Side-chain replacements in a nanobody against a heavy-metal-associated domain

A surface of small, greasy side chains interspersed with charged ones poses an awkward problem: a binder has to cover the nonpolar parts without stripping water from charges that it cannot pair. Such was the site on this target, a heavy-metal-associated domain-containing protein from Actinomycetes, where several strands run beside a loop and a helix. All structures and outcomes here were computed, not measured.

The target sequence: MTEKLVLKVQGMDCAGCEQRLTAAVQRLEGVRSAAADHATGVLEVELASGSDREAVTARVSEAGYTVTDQEARS

The starting nanobody: QVQLAESGGGLVQAGGSLRLSCAASGRTDRIFIMGWFRQAPGKERDFVAGILVSVGRTYYADSVKGRFTITRDNYKNTLYLQMDSLKPEDTAVYYCKGKLKDRDTGRYDDVWGQGTLVTVSS

The two are predicted to dock like this:
């Protein structure tokens, strides 16, 4: 069983940034997939249930990007 | 493979409205994000609006917030851009974009439509 985590990330300016960030996140235990888009600042992560969601946020910060909890108003 | 086809562009007076459409066909199940970009003469292609397909969250450039609305028909795989309160500065070729997840390589591919011209006269 998996769950999706959608983050807004500041600092992604190019496709290379997308690839580096998704690769770093993909290496975390429990991550099934990661997808990023620099135009919107979206990072979408598919996690196995019970995985540490804070580990994803920490890895994004370690990579030099800022996670915001701001979402497009739903 | 995915194909995108835009329609709905045209000439409109300032203050007017237009609705752009982008029909997606092919392996559309791989689309992660769809969006609209625009390119005015002599300028770079700029982000306008995007929608995250999985949950329907929307994102807007500051210059269009409150005037433009992006929506997507889940069953028709058609993306819309409702443009209200149009200004001469909105004059551009508008492009539909899809960002695709390649399941074989894990890479993301951009697919672009051919563009539709919007001209806003003063």
């Amino acid at each position: 069983m998996t769950e999706k985590l959608v983050l807004k990330v500041q600092g992604m300016d190019c496709a290379g940034c997308e690839q580096r960030l998704t690769a770093a996140v993909q290496r975390l235990e429990g991550v099934r997939s990661a997808a990023a888009d620099h135009a919107t600042g979206v990072l979408e992560v598919e996690l196995a249930s019970g995985s540490d969601r804070e580990a994803v946020t920490a890895r994004v910060s370690e990579a030099g990007y800022t996670v915001t909890d701001q979402e497009a108003r739903s | 493979q995915v194909q995108l086809a835009e329609s709905g562009g045209g000439l409109v007076q300032a203050g007017g409205s237009l609705r752009l459409s982008c029909a997606a066909s092919g392996r559309t199940d791989r689309i992660f994000i769809m969006g609209w970009f625009r390119q005015a003469p002599g300028k770079e292609r700029d982000f306008v609006a995007g929608i995250l397909v999985s949950v329907g969250r929307t994102y807007y450039a500051d210059s269009v917030k409150g005037r433009f609305t992006i929506t997507r028909d889940n069953y028709k795989n058609t993306l819309y851009l409702q443009m209200d309160s149009l200004k001469p500065e909105d004059t551009a070729v508008y492009y539909c974009k899809g960002k695709l997840k390649d399941r074989d390589t894990g890479r993301y591919d951009d697919v672009w439509g051919q563009g539709t011209l919007v001209t806003v006269s003063s």

Residues are numbered sequentially along each chain, not by an antibody scheme. Each mutant was made from the best design so far, the working design, and compared with it.

The first replacement was Y to F at position 108, in the binder's CDR3, where the tyrosine lay against target A35. What it produced was essentially unaltered predicted binding, and it was not kept. F108 touched A35 and also Q19 and T22 on the target helix, while binder F32 lost its contact with target V42. The hydroxyl appeared to contribute little.

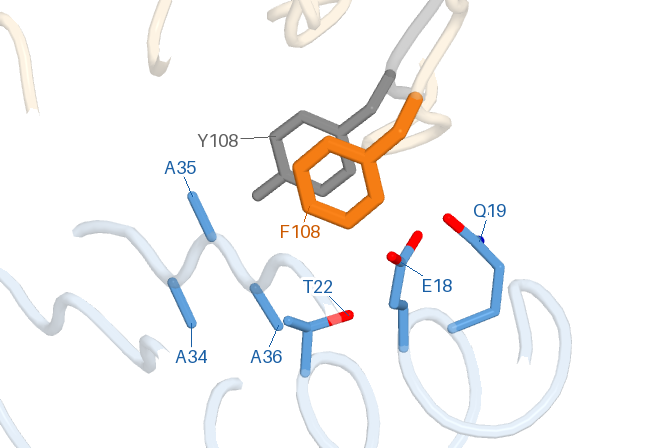
Y to F at binder position 108 near target Q19, T22 and A35, with the old side chain gray, the new one orange and target residues blue. The close-ups each come from a single predicted structure, whose polar contacts are dashed; the text follows the consensus of the predictions, so the two can differ.

Consider next K to N at position 99, where the CDR3 lysine formed salt bridges with target E18 and D37. Predicted binding became far worse, and the model could no longer place the nanobody reliably. Asparagine is short and neutral, so it presumably left both carboxylates without their partner.

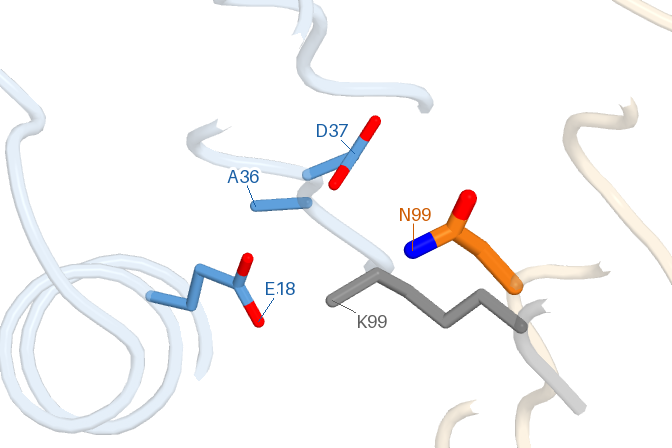
K to N at binder position 99, with target E18, A36 and D37.

In CDR2, G to D at position 50 came together with L to M at position 52. The glycine had grazed target T40, and the leucine had rested on V6 and V42. Under this pair, computed affinity fell sharply, and no dependable pose emerged. A carboxylate in a cramped spot could have been costly, as could a more flexible side chain over the valines, but the effects could not be separated.

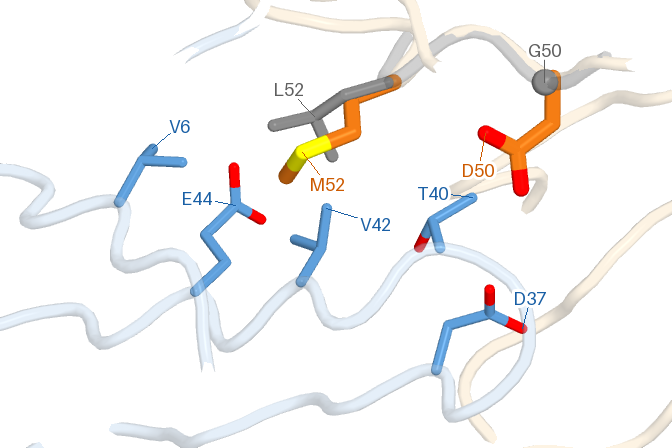
G to D at binder position 50 and L to M at 52, laid onto the earlier design's pose, with target V6, D37, T40 and V42.

Another mutant combined I to Q at position 33, in CDR1, with K to H at position 101, in CDR3. The isoleucine had packed against target D37, T40 and V42, and the lysine had hydrogen-bonded to target S33. The modelled association was far weaker than in the working design, with no trustworthy arrangement of the two chains. This mutant alone could not show which replacement was responsible.

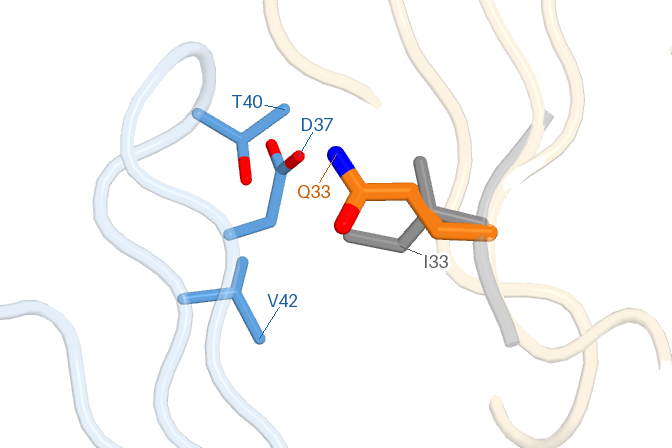
I to Q at binder position 33, laid onto the earlier design's pose, with target D37, T40 and V42.

Y to V at position 59 shortened a CDR2 residue that had covered target T40 and V42. This mutant looked, in the prediction, like a worse binder than the working design. V59 reached only T40, and the salt bridge from binder R57 to target E71 also disappeared. Valine was probably too short to span the surface that the ring had covered.

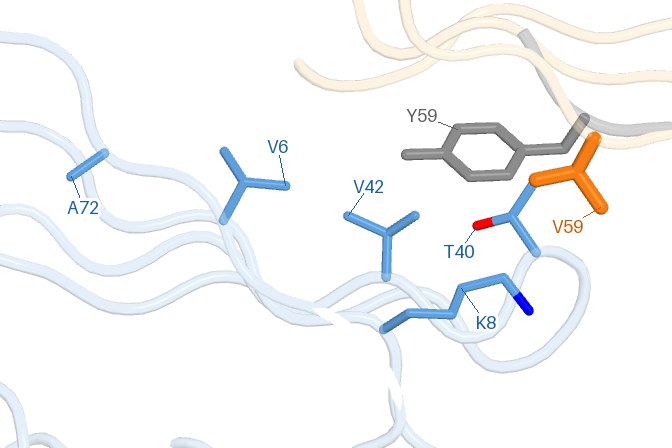
Y to V at binder position 59, with target K8, T40 and V42.

R to L at position 57 replaced the CDR2 arginine that paired with target E71. The result was about the same predicted binding, so the starting sequence remained the working design. L57 only brushed target V6, E71 and R73, while binder Y108 gained a contact with T22. The salt bridge seemed dispensable, as exposed ion pairs often are when water can compete for both charges.

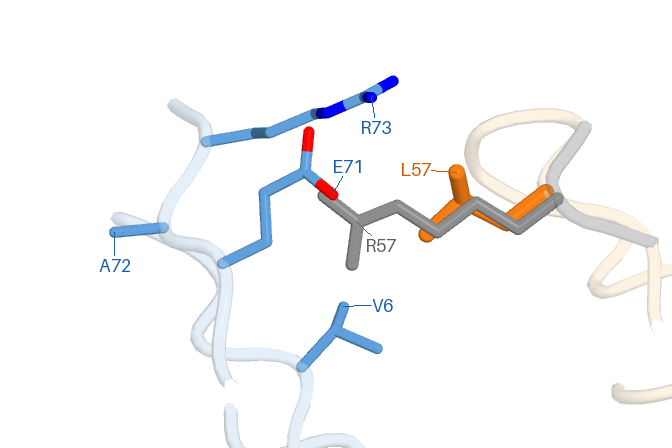
R to L at binder position 57, with target V6, E71, A72 and R73.

Now take F to Y at position 32 with I to R at position 33. These CDR1 neighbours had covered the middle of the site, F32 on target A35, A36, V42 and E44, and I33 on D37, T40 and V42. Predicted binding deteriorated severely, and the pose became uncertain. Burying a hydroxyl or a guanidinium group there might have been expensive, though neither was tested alone.

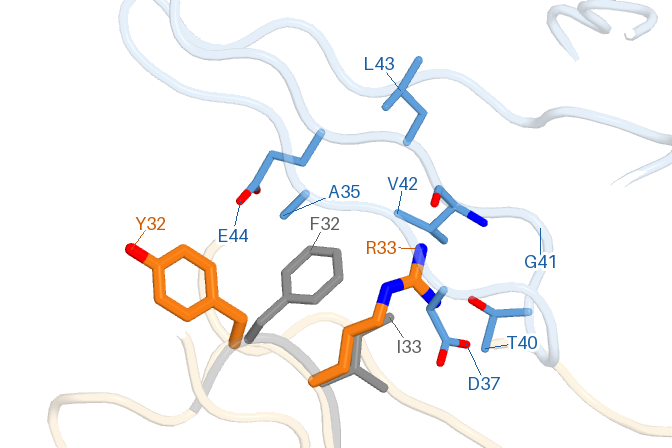
F to Y at binder position 32 and I to R at 33, laid onto the earlier design's pose, with target A35, D37, T40, V42 and E44.

Y to L at position 108 returned to the tyrosine lying on target A35. Computed affinity went up, and this mutant became the working design. L108 packed against target E18, A35 and A36 and made a backbone hydrogen bond with Q19, while binder K101 now bonded to the backbone of target A34. Since phenylalanine had brought no gain, shape probably mattered more than loss of the hydroxyl: a smaller, branched side chain may have let CDR3 settle between helix and strand.

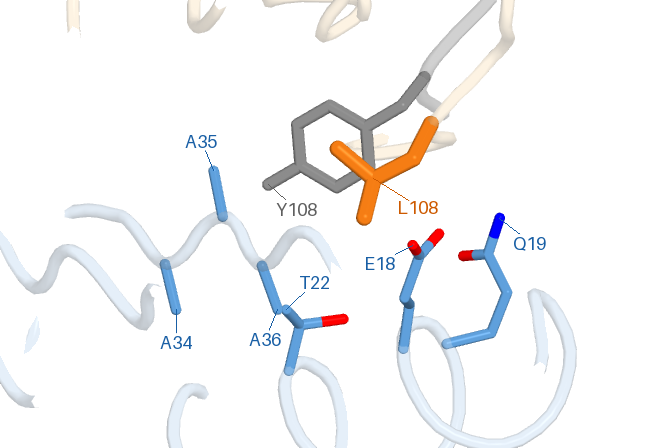
Y to L at binder position 108, with target E18, Q19, A35 and A36.

On that background, Y to F at position 59 was paired with R to L at position 107. The tyrosine had lain on target T40 and V42, and the CDR3 arginine had scarcely reached Q19. The modelled association was about as strong as in the working design, and neither replacement was kept. F59 retained the tyrosine's contacts and added target K8, while L107 stayed marginal. Set beside the valine result, this suggested that the ring at 59 mattered more than its hydroxyl.

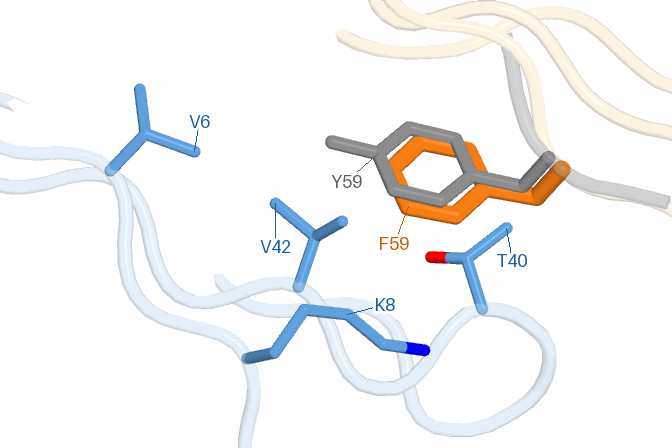
Y to F at binder position 59, with target K8, T40 and V42.

I to L at position 33 altered the branching of a residue that, in this working design, touched target D37 and V42. The mutant was predicted to be neither a better nor a worse binder, and isoleucine stayed. L33 met D37, V42 and also T40. Either aliphatic isomer apparently filled the space adequately.

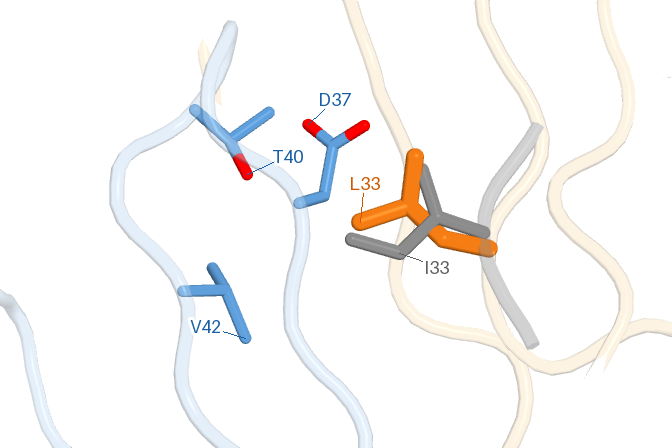
I to L at binder position 33, with target D37, T40 and V42.

K to L at position 99 again replaced the lysine bridging target E18 and D37. It produced far weaker predicted binding and no credible pose. With a polar and a nonpolar substitute both faring badly, the likeliest requirement was a positive charge with enough reach to serve both acids.

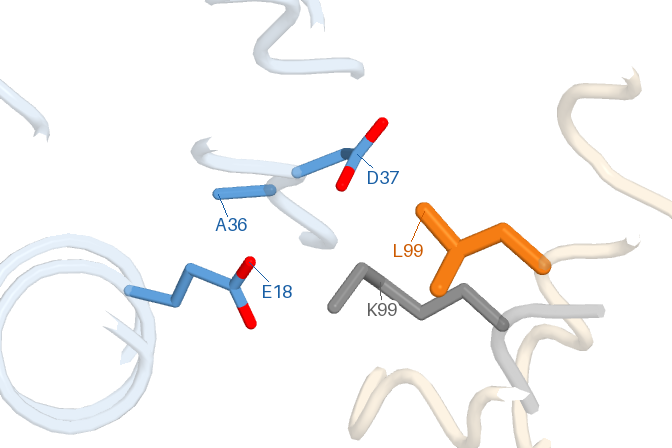
K to L at binder position 99, with target E18, A36 and D37.

Consider F to M at position 32 together with Y to W at position 59. The phenylalanine had sat on target A35, A36, V42 and E44, and the tyrosine on T40 and V42. The pair greatly worsened predicted binding, and the model found no convincing placement. Methionine may have lacked the flat face needed, or tryptophan may have been too bulky; the result did not distinguish them.

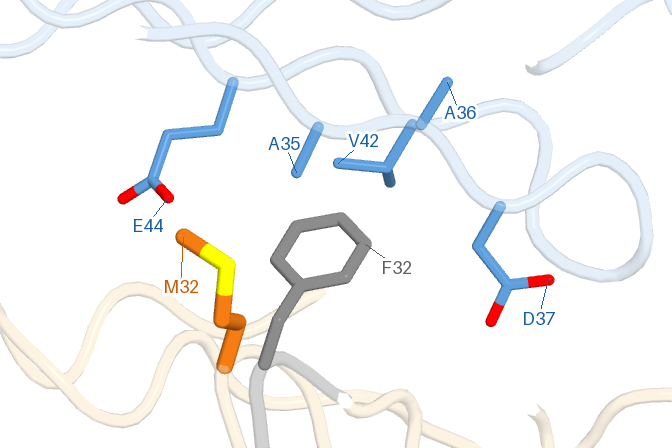
F to M at binder position 32, with target A35, A36, V42 and E44.

I to Q at position 33 was then made alone, replacing the isoleucine on target D37 and V42. Computed affinity dropped steeply. Q33 packed against and hydrogen-bonded to target D37 and T40, but it no longer touched V42, and binder K99 lost its salt bridge to D37. The new hydrogen bonds were apparently a poor trade for nonpolar packing and an ion pair. This replacement could by itself have explained the earlier double mutant that contained it.

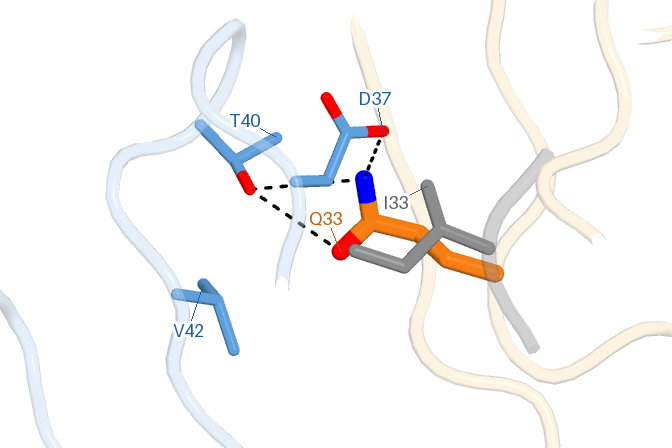
I to Q at binder position 33, with target D37, T40 and V42.

G to F at position 50 was combined with S to T at position 54, both in CDR2. The glycine had been just within reach of target T40, while the serine touched K4 and hydrogen-bonded to E44. The modelled association was much weaker than in the working design, with no reliable pose. Both mutants that enlarged G50 had now fared badly, hinting at a lack of room, but each carried a second replacement that could have been responsible.

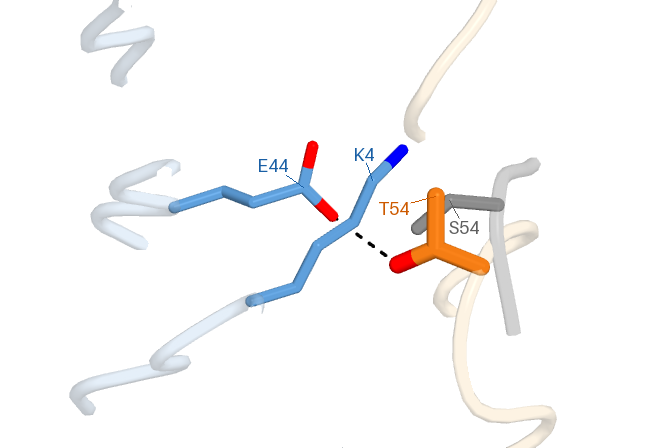
S to T at binder position 54, with target K4 and E44.

K to H at position 101 was tested alone, where the lysine hydrogen-bonded to the backbone of target A34. This mutant looked like a better binder in the prediction and became the working design. H101 preserved that bond and also packed on A35, so the ring seemed to serve as both a polar partner and a cover for the alanine. Binder R103 gained a salt bridge to target E46, although it also came near the like charge of K4.

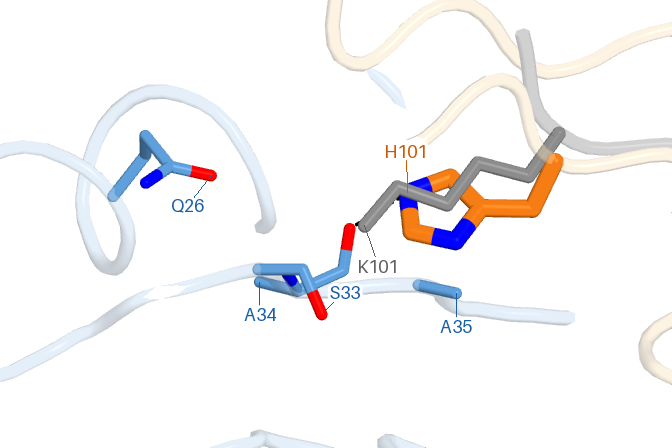
K to H at binder position 101, with target S33, A34 and A35.

R to L at position 107, where the arginine skimmed target Q19, was also tried alone. It left predicted binding much as it was and was not carried forward. L107 made equally slight contact with Q19, suggesting that this position lay too far out to matter much.

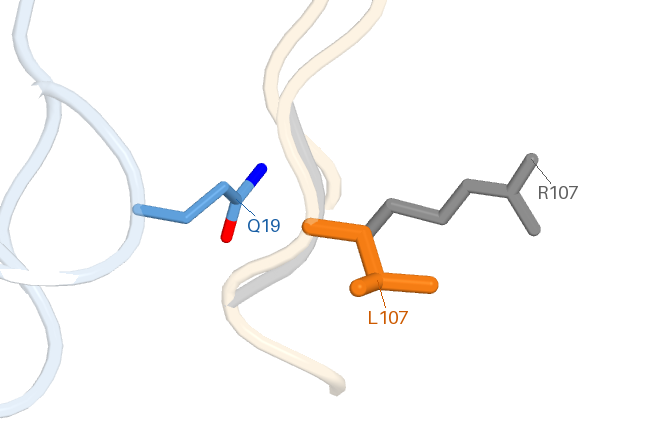
R to L at binder position 107, with target Q19.

Take F to T at position 32, which removed the ring from target A35, A36, V42 and E44. Predicted binding worsened. T32 retained only a glancing contact with A35. The target's small side chains offer little bulk of their own, so the binder probably had to supply it, and threonine could not.

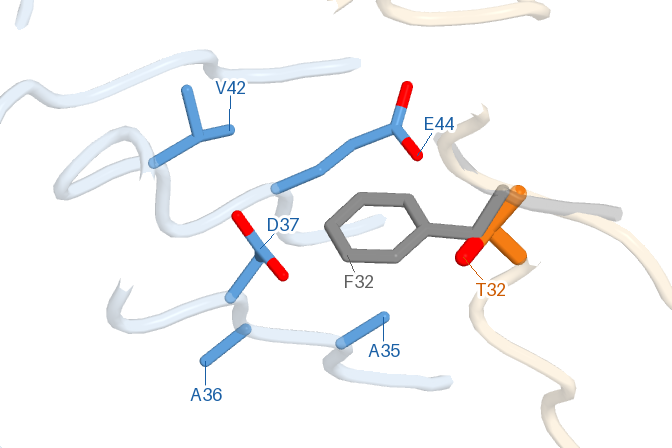
F to T at binder position 32, with target A35, A36, V42 and E44.

V to W at position 55 was joined to R to L at position 57, both in CDR2. The valine had made no consistent target contact, and the arginine had paired with E71. Computed affinity rose, and both replacements were kept. W55 spread across target K4, V6, E71, A72 and R73, L57 just grazed V6, and binder Y59 gained a contact with K8. Because L57 alone had been neutral on the starting background, the tryptophan was the likelier source of the gain, probably by covering V6, A72 and the aliphatic stems of the charged residues.

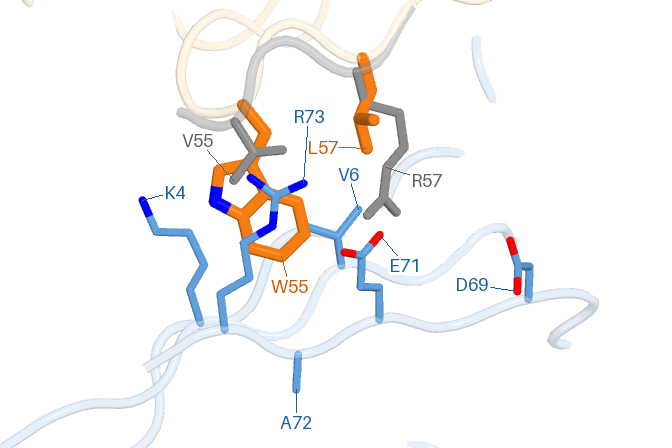
V to W at binder position 55 and R to L at 57, with target K4, V6, E71, A72 and R73.

That mutant was the best design overall, with a confidently modelled interface and far better predicted binding than the start. It carried W55, L57, H101 and L108.

Its sequence: QVQLAESGGGLVQAGGSLRLSCAASGRTDRIFIMGWFRQAPGKERDFVAGILVSWGLTYYADSVKGRFTITRDNYKNTLYLQMDSLKPEDTAVYYCKGKLHDRDTGRLDDVWGQGTLVTVSS

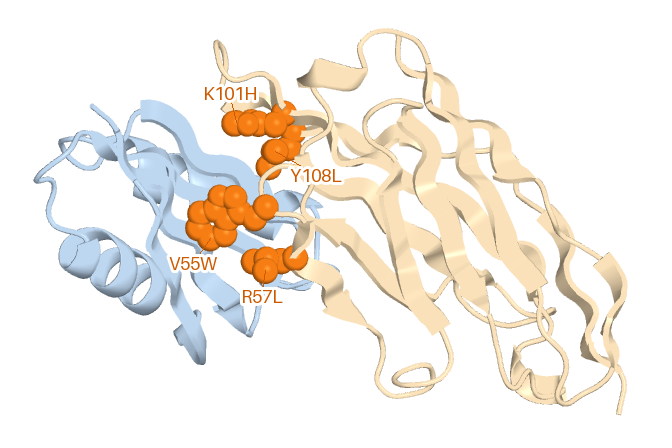
The whole final complex, with the target pale blue, the binder pale orange and the side chains that differ from the start as orange spheres.

Against this target, the predictions favored a nonpolar centre with well-placed polar partners around it. The binder's CDR1 carried that centre, with phenylalanine at 32 over target A35, A36 and V42, and isoleucine or leucine at 33. Lysine at 99 paired with target E18 and D37, and in the final model binder K97 also met D37. An aromatic ring at 59 covered target T40 and V42, while framework F37 and F47, never varied, rested on target A39. The predicted gains came around this core, from leucine at 108 between helix and strand, histidine at 101 against target A34 and A35, and probably tryptophan at 55 over V6 and its neighbours.

The predictions argued against removing the charge at 99, putting a polar side chain at 33, or shrinking 32 or 59. Binder G50, L52 and S54 seemed safest left alone, though they were only changed in pairs, whereas the arginines at 57 and 107 could be given up at little predicted cost.